The target is 30S ribosomal protein S17, a component of the small ribosomal subunit, from the Patescibacteria group. The binder is an antibody Fv, and its site spans several target strands and the C-terminal tail.

Target: MKKLTGTVVTNQMTNAVVVAVRKVWRHPLYKKVVERTSRIKAHTDEKLTVGDVVTLVPTRPLSKQIHFKVGEVVTDTKTKT

Starting Fv: VH: EVKLEESGGGLVQPGGSMKLSCAASGFTFSDRSMDWVRQSPEKGLEWVAEILKKADGGATNYAESVKGRFTISRDDSRSVVYLQMNNLKPEDTGIYYCTGLNMKYWGQGTTLTVSS VL: DIVLTQSPASLAVSLGQRATISCRASESLLVINRNLLNWFQQKAGQPPKFLIYAASKRFSGVPARFSGSGSGTDFSLIIHPVEEDDTAVYFCQQILLQPQTFGGGTKLEIK

Backbone model:
Amino acid sequence: MKKLTGTVVTNQMTNAVVVAVRKVWRHPLYKKVVERTSRIKAHTDEKLTVGDVVTLVPTRPLSKQIHFKVGEVVTDTKTKT
Amino acid sequence: EVKLEESGGGLVQPGGSMKLSCAASGFTFSDRSMDWVRQSPEKGLEWVAEILKKADGGATNYAESVKGRFTISRDDSRSVVYLQMNNLKPEDTGIYYCTGLNMKYWGQGTTLTVSS
Amino acid sequence: DIVLTQSPASLAVSLGQRATISCRASESLLVINRNLLNWFQQKAGQPPKFLIYAASKRFSGVPARFSGSGSGTDFSLIIHPVEEDDTAVYFCQQILLQPQTFGGGTKLEIK
């Protein structure tokens, strides 16, 4: 499964964020590839800030609307262990 | 200090195999994905492969040009990532870099030459 | 795949002057208000070194004379004032879609 990368757009939910990602699909009418931005709810155990760049990983459904979790925070420049 | 150190490059004939290793230190290796990126004069910098952390299922992804020939793997107890390269072609020639923390840190690279 | 086109291929700049390196993407790299574009510096015989992320933010330890600008498809790396230590090849990188791709590089020389 390809890694999804996106930007956190909301962080006000408990243990979840909404992440905007670029998605690609073939338009059924025009038969060409189309790109658009979609919003995905993702589980997180970390406190994230709006504007953080994150990766998303598929997971077992945690709710009807949460099928992804946050993998890594790409904009994190810290090297803490 | 984050350190990445590749090894295992060399000269190999087309159709041959080679395994690269990358020893990592200075960060929690098991909490991070790792990537291989190569560099050649003809194609510049090219992403080759990634392996996700164990908590994310350890999934692997490959550039189309190497899919089916290259295998990335990791040993979290030793903090090492590997790249097994089979059925090598002259176009695989280049410097291979191990990268971590979303490509913020790179090793010095190890050179692979695929030539008759 | 997203193609990144850098220009110029090389430039020579006098000490203390401004260097501007362009990177153009085949697709917008903007997601909401964040541009998913990085810049790297590669000195001869060394690996690439991470400089700028999110188009304009400096990585830890990067001198303030390095700055990034632009949005969407058009981006610039600006080095001002240029110092001798800045002799290198500079690469842009997009991280929006896998495979992550790099620009072809711009060689900066000091006159």

Binder residues are marked HC (heavy chain) or LC (light chain) and numbered sequentially along each chain, not by an antibody scheme. All structures and binding outcomes are computational estimates, and none has been measured. Each design is made from, and compared with, the best one so far, called the template.

Problem: Give a verdict on LC F59L: tighter, looser or the same binding?

Solution: Looser, by prediction. In CDR-L2, LC F59 rests against target T77, which the smaller leucine seems unable to reach reliably. The HC R32 salt bridge to target E72 and the HC K104 hydrogen bond to the target V74 backbone also disappear.

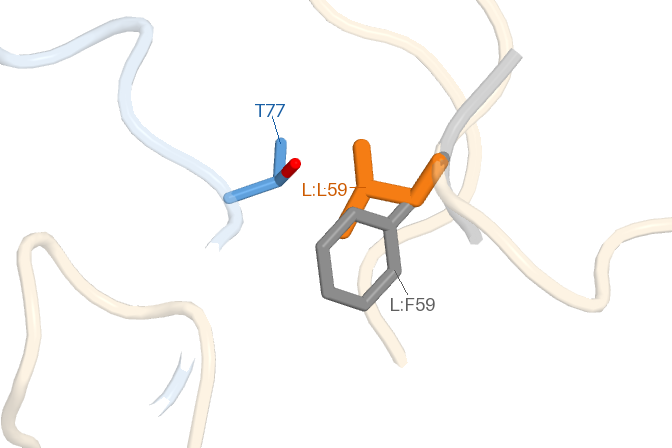
LC F59L beside target T77, with the old side chain gray, the new one orange and target residues blue. These views use one predicted model apiece and draw its polar contacts as dashes; the discussion ignores those that don't recur across predictions.

Problem: State whether HC K53R is favourable or unfavourable for binding.

Solution: Neither; it is predicted to be neutral. Both basic side chains hydrogen-bond from CDR-H2 to the target G71 backbone, so arginine appears to do the same job. The template keeps lysine.

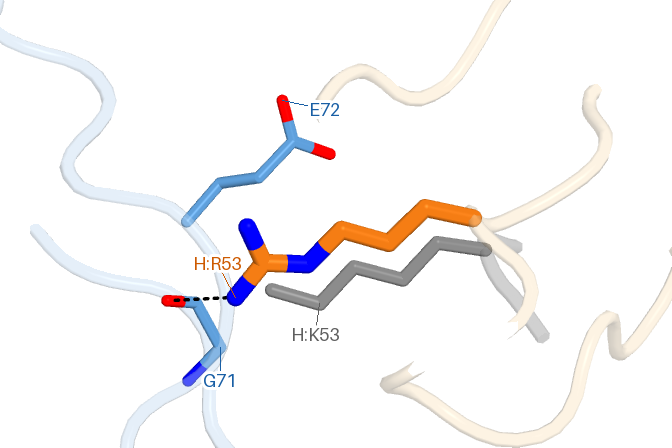
HC K53R with target G71 and E72.

Problem: Could you tell me whether LC E27S improves or spoils binding?

Solution: It is predicted to improve it greatly. The CDR-L1 glutamate lies close to target E35, another negative charge. Neutral serine only grazes that residue, so the likely gain is relief from repulsion. This design becomes the template.

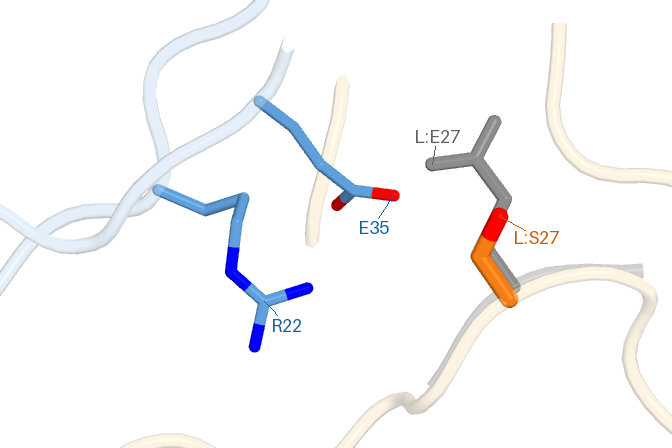
LC E27S with target R22 and E35.

Problem: Claim: HC E50Y + HC D56I + LC I32L + LC L96F binds better than the template. Agree or disagree?

Solution: Disagree; it is predicted to bind far worse, and its position on the target is uncertain. In the template, the CDR-H2 acids HC E50 and D56 pair with target K3 and K69, while LC I32 touches target V9 and A20, and LC L96 touches target R22. Removing two salt bridges is a plausible cause, but no replacement is isolated.

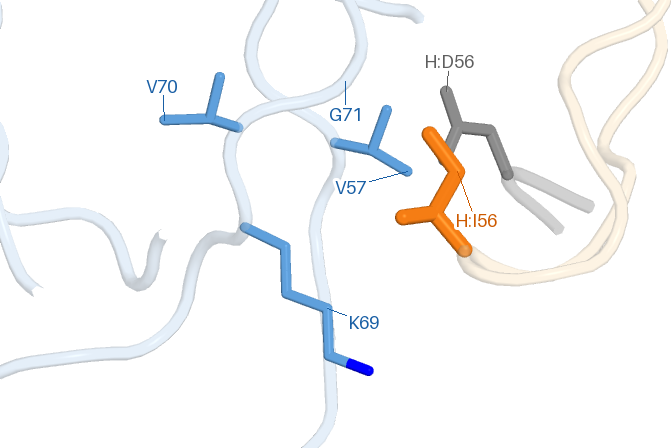
HC D56I with target V57, K69, V70 and G71.

Problem: Is HC S33A + HC D56S + HC N102Q + LC I95V tighter, looser or the same?

Solution: Far looser in the prediction, with no dependable docking. Alanine lacks the hydroxyl that HC S33 offers target E72, and serine lacks the charge that HC D56 offers target K69. The replacements also alter HC N102, which lies against target V74, and LC I95, which hardly meets the target. Their separate effects are unknown.

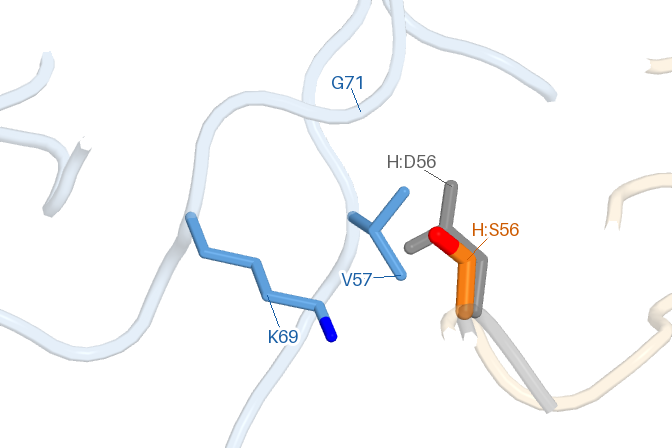
HC D56S laid onto the earlier design's pose, with target V57, K69 and G71.

Problem: State whether LC L97Q is favourable or unfavourable.

Solution: Favourable, as modelled. The CDR-L3 leucine lies against target R22 and V24. Glutamine keeps the V24 contact and hydrogen-bonds to that residue's backbone, which probably suits an exposed strand better. LC S27 and V31 gain packing, although LC L30 loses a backbone bond to target R22. This is the new template.

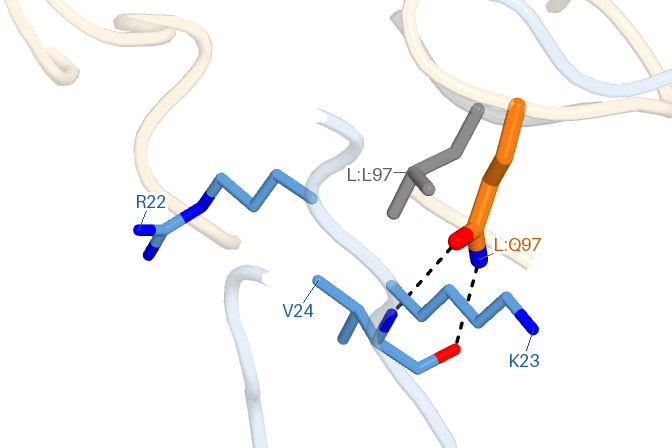
LC L97Q with target R22, K23 and V24.

Problem: Please say whether HC F27D + HC D31Y + LC L36M + LC F59L helps or spoils binding.

Solution: It is predicted to spoil it badly. HC F27 and LC F59 give up their packing on target T79 and T77, and HC D31 its hydrogen bond to target T81. LC M36 keeps target V53 and adds G6. The HC R32 and K104 bonds vanish as they do with LC F59L alone, so that replacement may explain part of the decline.

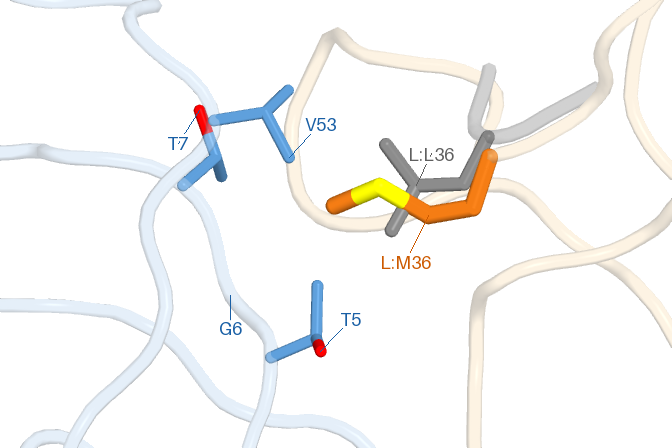
LC L36M with target T5, G6, T7 and V53.

Problem: Claim: HC S33Q + LC I32A + LC Q98E + LC Q100L beats the template. Agree or disagree?

Solution: Agree, it is computed to bind better. LC Q98 only brushes target K3, whereas glutamate forms a salt bridge with it. HC Q33 trades serine's side-chain bond to target E72 for one to K3, keeping the backbone bond to E72. LC A32 leaves target V9 and A20 for T7, and neighbouring LC V31 gains a backbone bond to T7. LC position 100 makes no lasting contact either way. The credit cannot be divided, and all four enter the template.

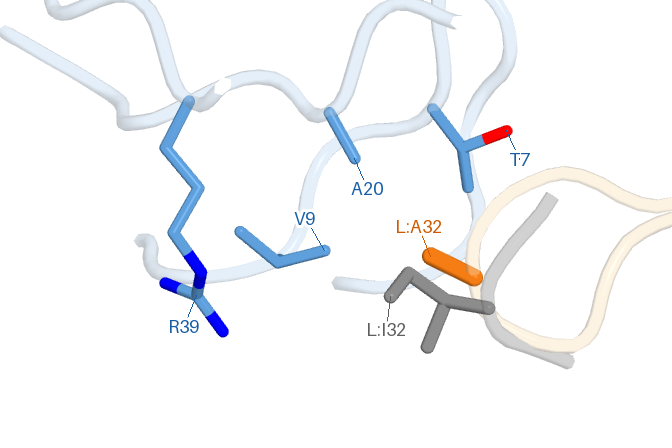
LC I32A with target T7, V9, A20 and R39.

Problem: Give a verdict on HC T28S: tighter, looser or the same?

Solution: About the same, by prediction. This CDR-H1 threonine only skims target K80 and T81, and serine skims T81, so the methyl group probably matters little. The template stays.

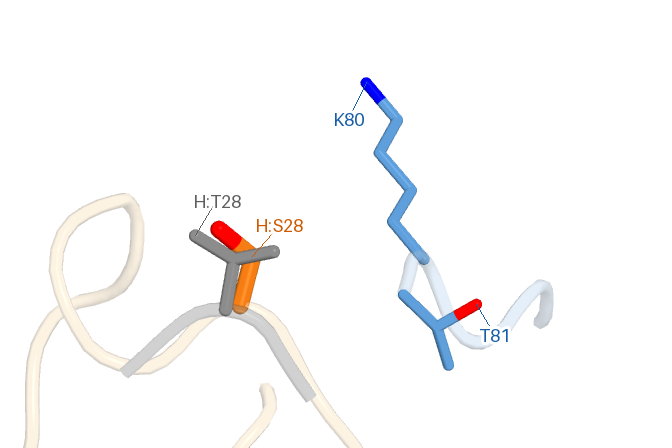
HC T28S with target K80 and T81.

Problem: Is HC Y105S favourable or unfavourable?

Solution: Neither; it looks neutral in the model. Serine loses the CDR-H3 tyrosine's packing on target T79, and HC K104 leaves target T77. These tail contacts seem dispensable, though the template retains tyrosine.

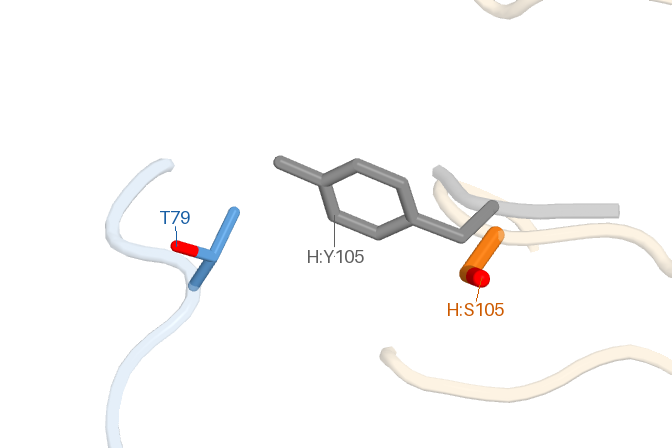
HC Y105S with target T79.

Problem: Could you let me know whether LC Q97R improves or spoils binding?

Solution: It is expected to spoil it. Arginine forms a salt bridge with target E35 but abandons glutamine's hydrogen bond and packing at target V24. LC S27 also leaves V24, and LC S28 loses its backbone bond to target R22. One charge pair apparently cannot repay that close fit along the strand.

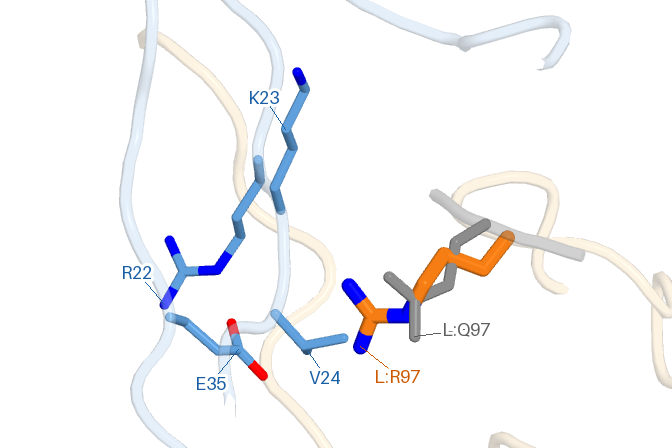
LC Q97R with target R22, K23, V24 and E35.

Problem: Claim: HC A55E is a better binder. Agree or disagree?

Solution: Disagree; it is predicted to be about equal. This CDR-H2 position bonds to target K69 through its backbone, which glutamate preserves. The new charge nears target D45, and HC K53 loses its bond to target G71, without evident cost. Alanine stays.

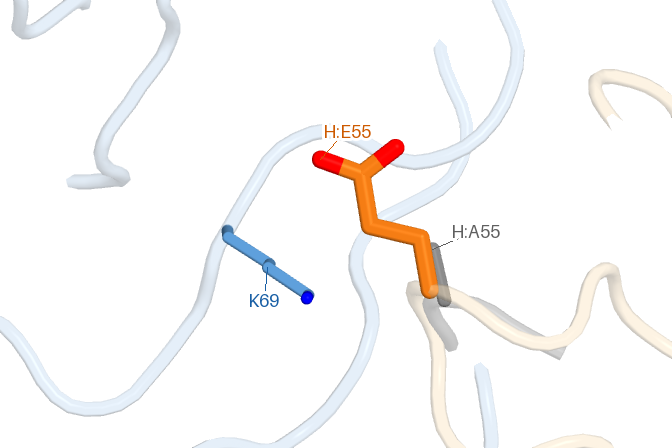
HC A55E with target K69.

Problem: Give a verdict on HC F27V + HC D31E + HC D56V + LC A32M.

Solution: Predicted to be looser. HC V56 still touches target V57 but cannot form the salt bridge to K69, and the HC A55 bond to K69 goes too. LC M32 moves from target T7 to V9 and A20, while HC positions 27 and 31 remain marginal. Losing the hold on K69 is a reasonable but unproven explanation.

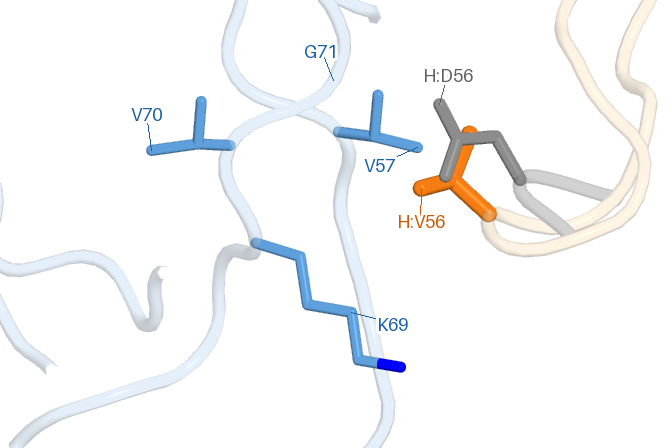
HC D56V with target V57, K69, V70 and G71.

Problem: State whether LC L36I is favourable or unfavourable.

Solution: Unfavourable, as computed. Both CDR-L1 side chains lie against target V53. Elsewhere, LC I95 gains target V74 and HC V2 loses target T79. Isoleucine's earlier branching may fit less well, but the contacts offer no clear explanation.

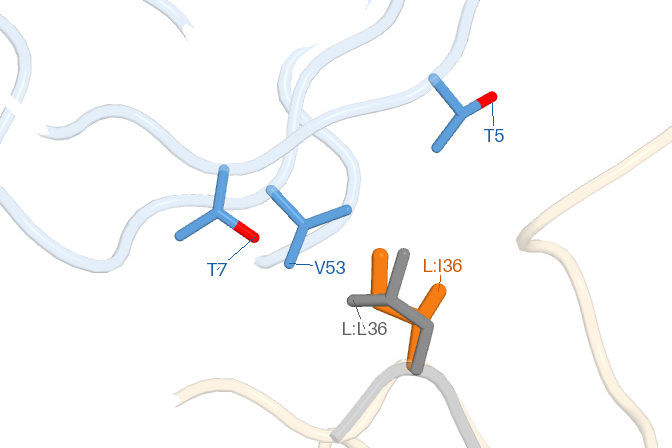
LC L36I with target T5, T7 and V53.

Problem: Please tell me whether LC S27G improves or spoils binding.

Solution: It is predicted to do neither. Glycine loosens serine's contact with target V24, while LC L30 regains its backbone bond to target R22. This supports the idea that shedding the original negative charge is what counts here. Serine stays.

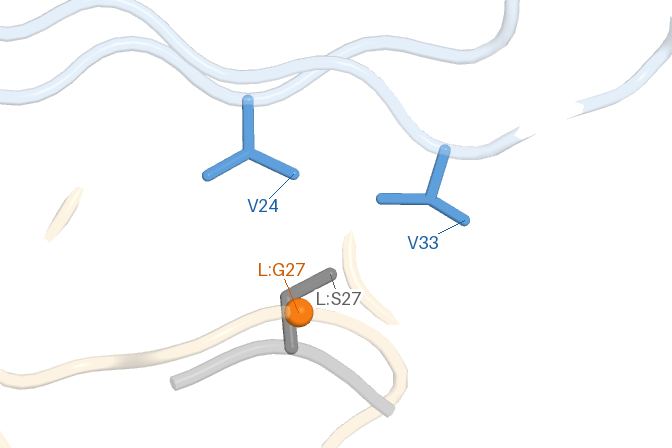
LC S27G with target V24 and V33.

Problem: Claim: HC G26H outperforms the template. Agree or disagree?

Solution: Disagree; the predictions are about level. The CDR-H1 glycine scarcely reaches target T79, and histidine finds no stable partner. HC V2 and K104 lose packing on the tail, apparently at little cost. Glycine stays.

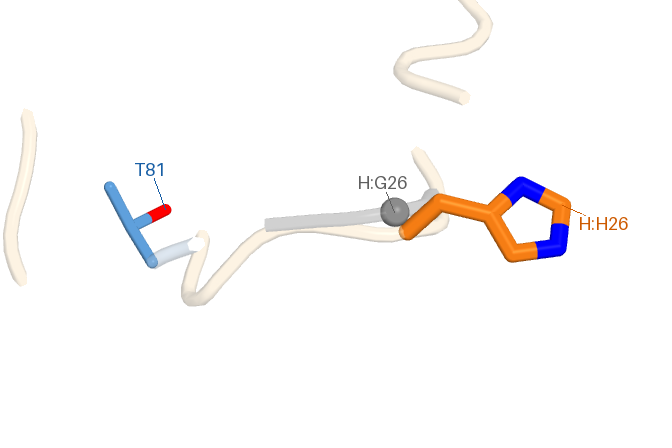
HC G26H with target T81.

Problem: Is LC L36D tighter, looser or the same?

Solution: Looser, in the model. Aspartate replaces leucine's packing on target V53 with a glancing contact, and LC V31 loses its backbone bond to target T7. A charge probably suits this nonpolar spot poorly, though the isoleucine result suggests that shape matters too.

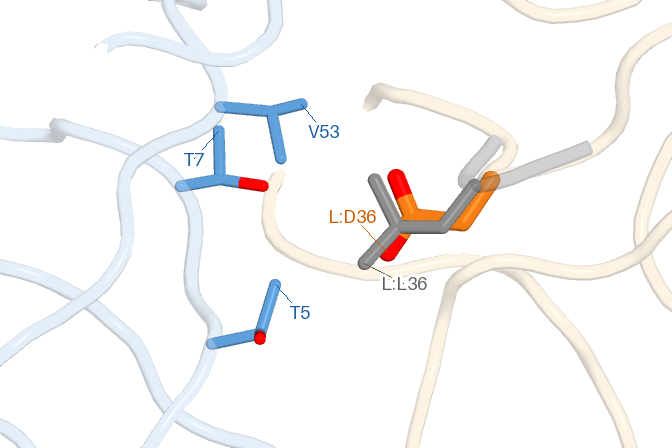
LC L36D with target T5, T7 and V53.

Problem: State whether HC N102G is favourable or unfavourable.

Solution: Unfavourable, by prediction. The CDR-H3 asparagine nestles against target E72 and V74, whereas glycine hardly reaches E72. HC Q33 also loses packing on E72, and HC V2 and L101 leave target T79. The side chain may both fill space and steady the loop.

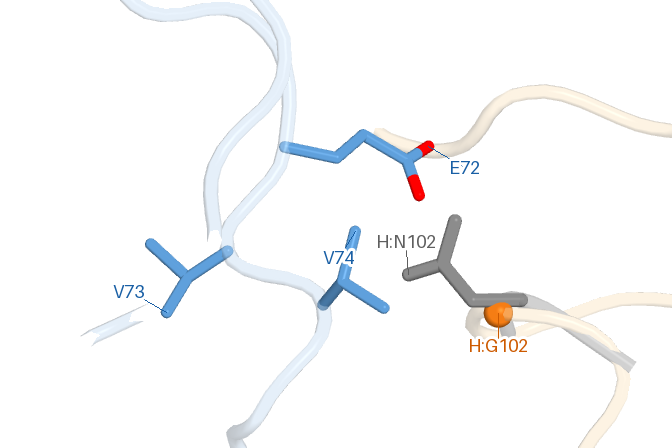
HC N102G with target E72, V73 and V74.

The best design overall carries HC S33Q + LC E27S + LC I32A + LC L97Q + LC Q98E + LC Q100L. It is predicted to bind far better than the starting Fv, with a confidently modelled interface.

Final Fv: VH: EVKLEESGGGLVQPGGSMKLSCAASGFTFSDRQMDWVRQSPEKGLEWVAEILKKADGGATNYAESVKGRFTISRDDSRSVVYLQMNNLKPEDTGIYYCTGLNMKYWGQGTTLTVSS VL: DIVLTQSPASLAVSLGQRATISCRASSSLLVANRNLLNWFQQKAGQPPKFLIYAASKRFSGVPARFSGSGSGTDFSLIIHPVEEDDTAVYFCQQILQEPLTFGGGTKLEIK

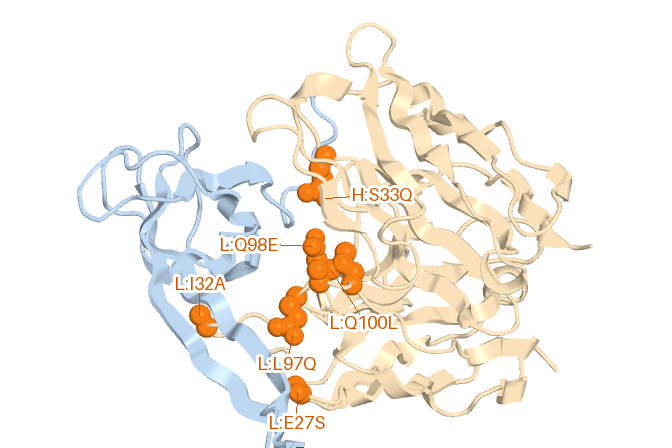
The final complex, with the target pale blue, the binder pale orange and side chains that differ from the start as orange spheres.

For this target, the predictions most clearly favour a small, uncharged residue at LC 27, near target E35. They also favour glutamine at LC 97 to bond with the target V24 backbone, leucine at LC 36 against V53, phenylalanine at LC 59 against T77, and asparagine at HC 102 against E72 and V74.

The best model also pairs HC E50 and LC E98 with target K3, HC D56 with K69, and HC R32 with E72, and places glutamine at HC 33 and alanine at LC 32. Support for these is less direct, since none is varied alone. HC 26, 28, 53, 55 and 105 tolerate the single replacements tried.

The predictions argue against an acid at LC 27 or 36, against shrinking LC 59 or HC 102, and against giving up the fit at target V24 for a salt bridge to E35. More tentatively, they discourage removing the acid that faces target K69.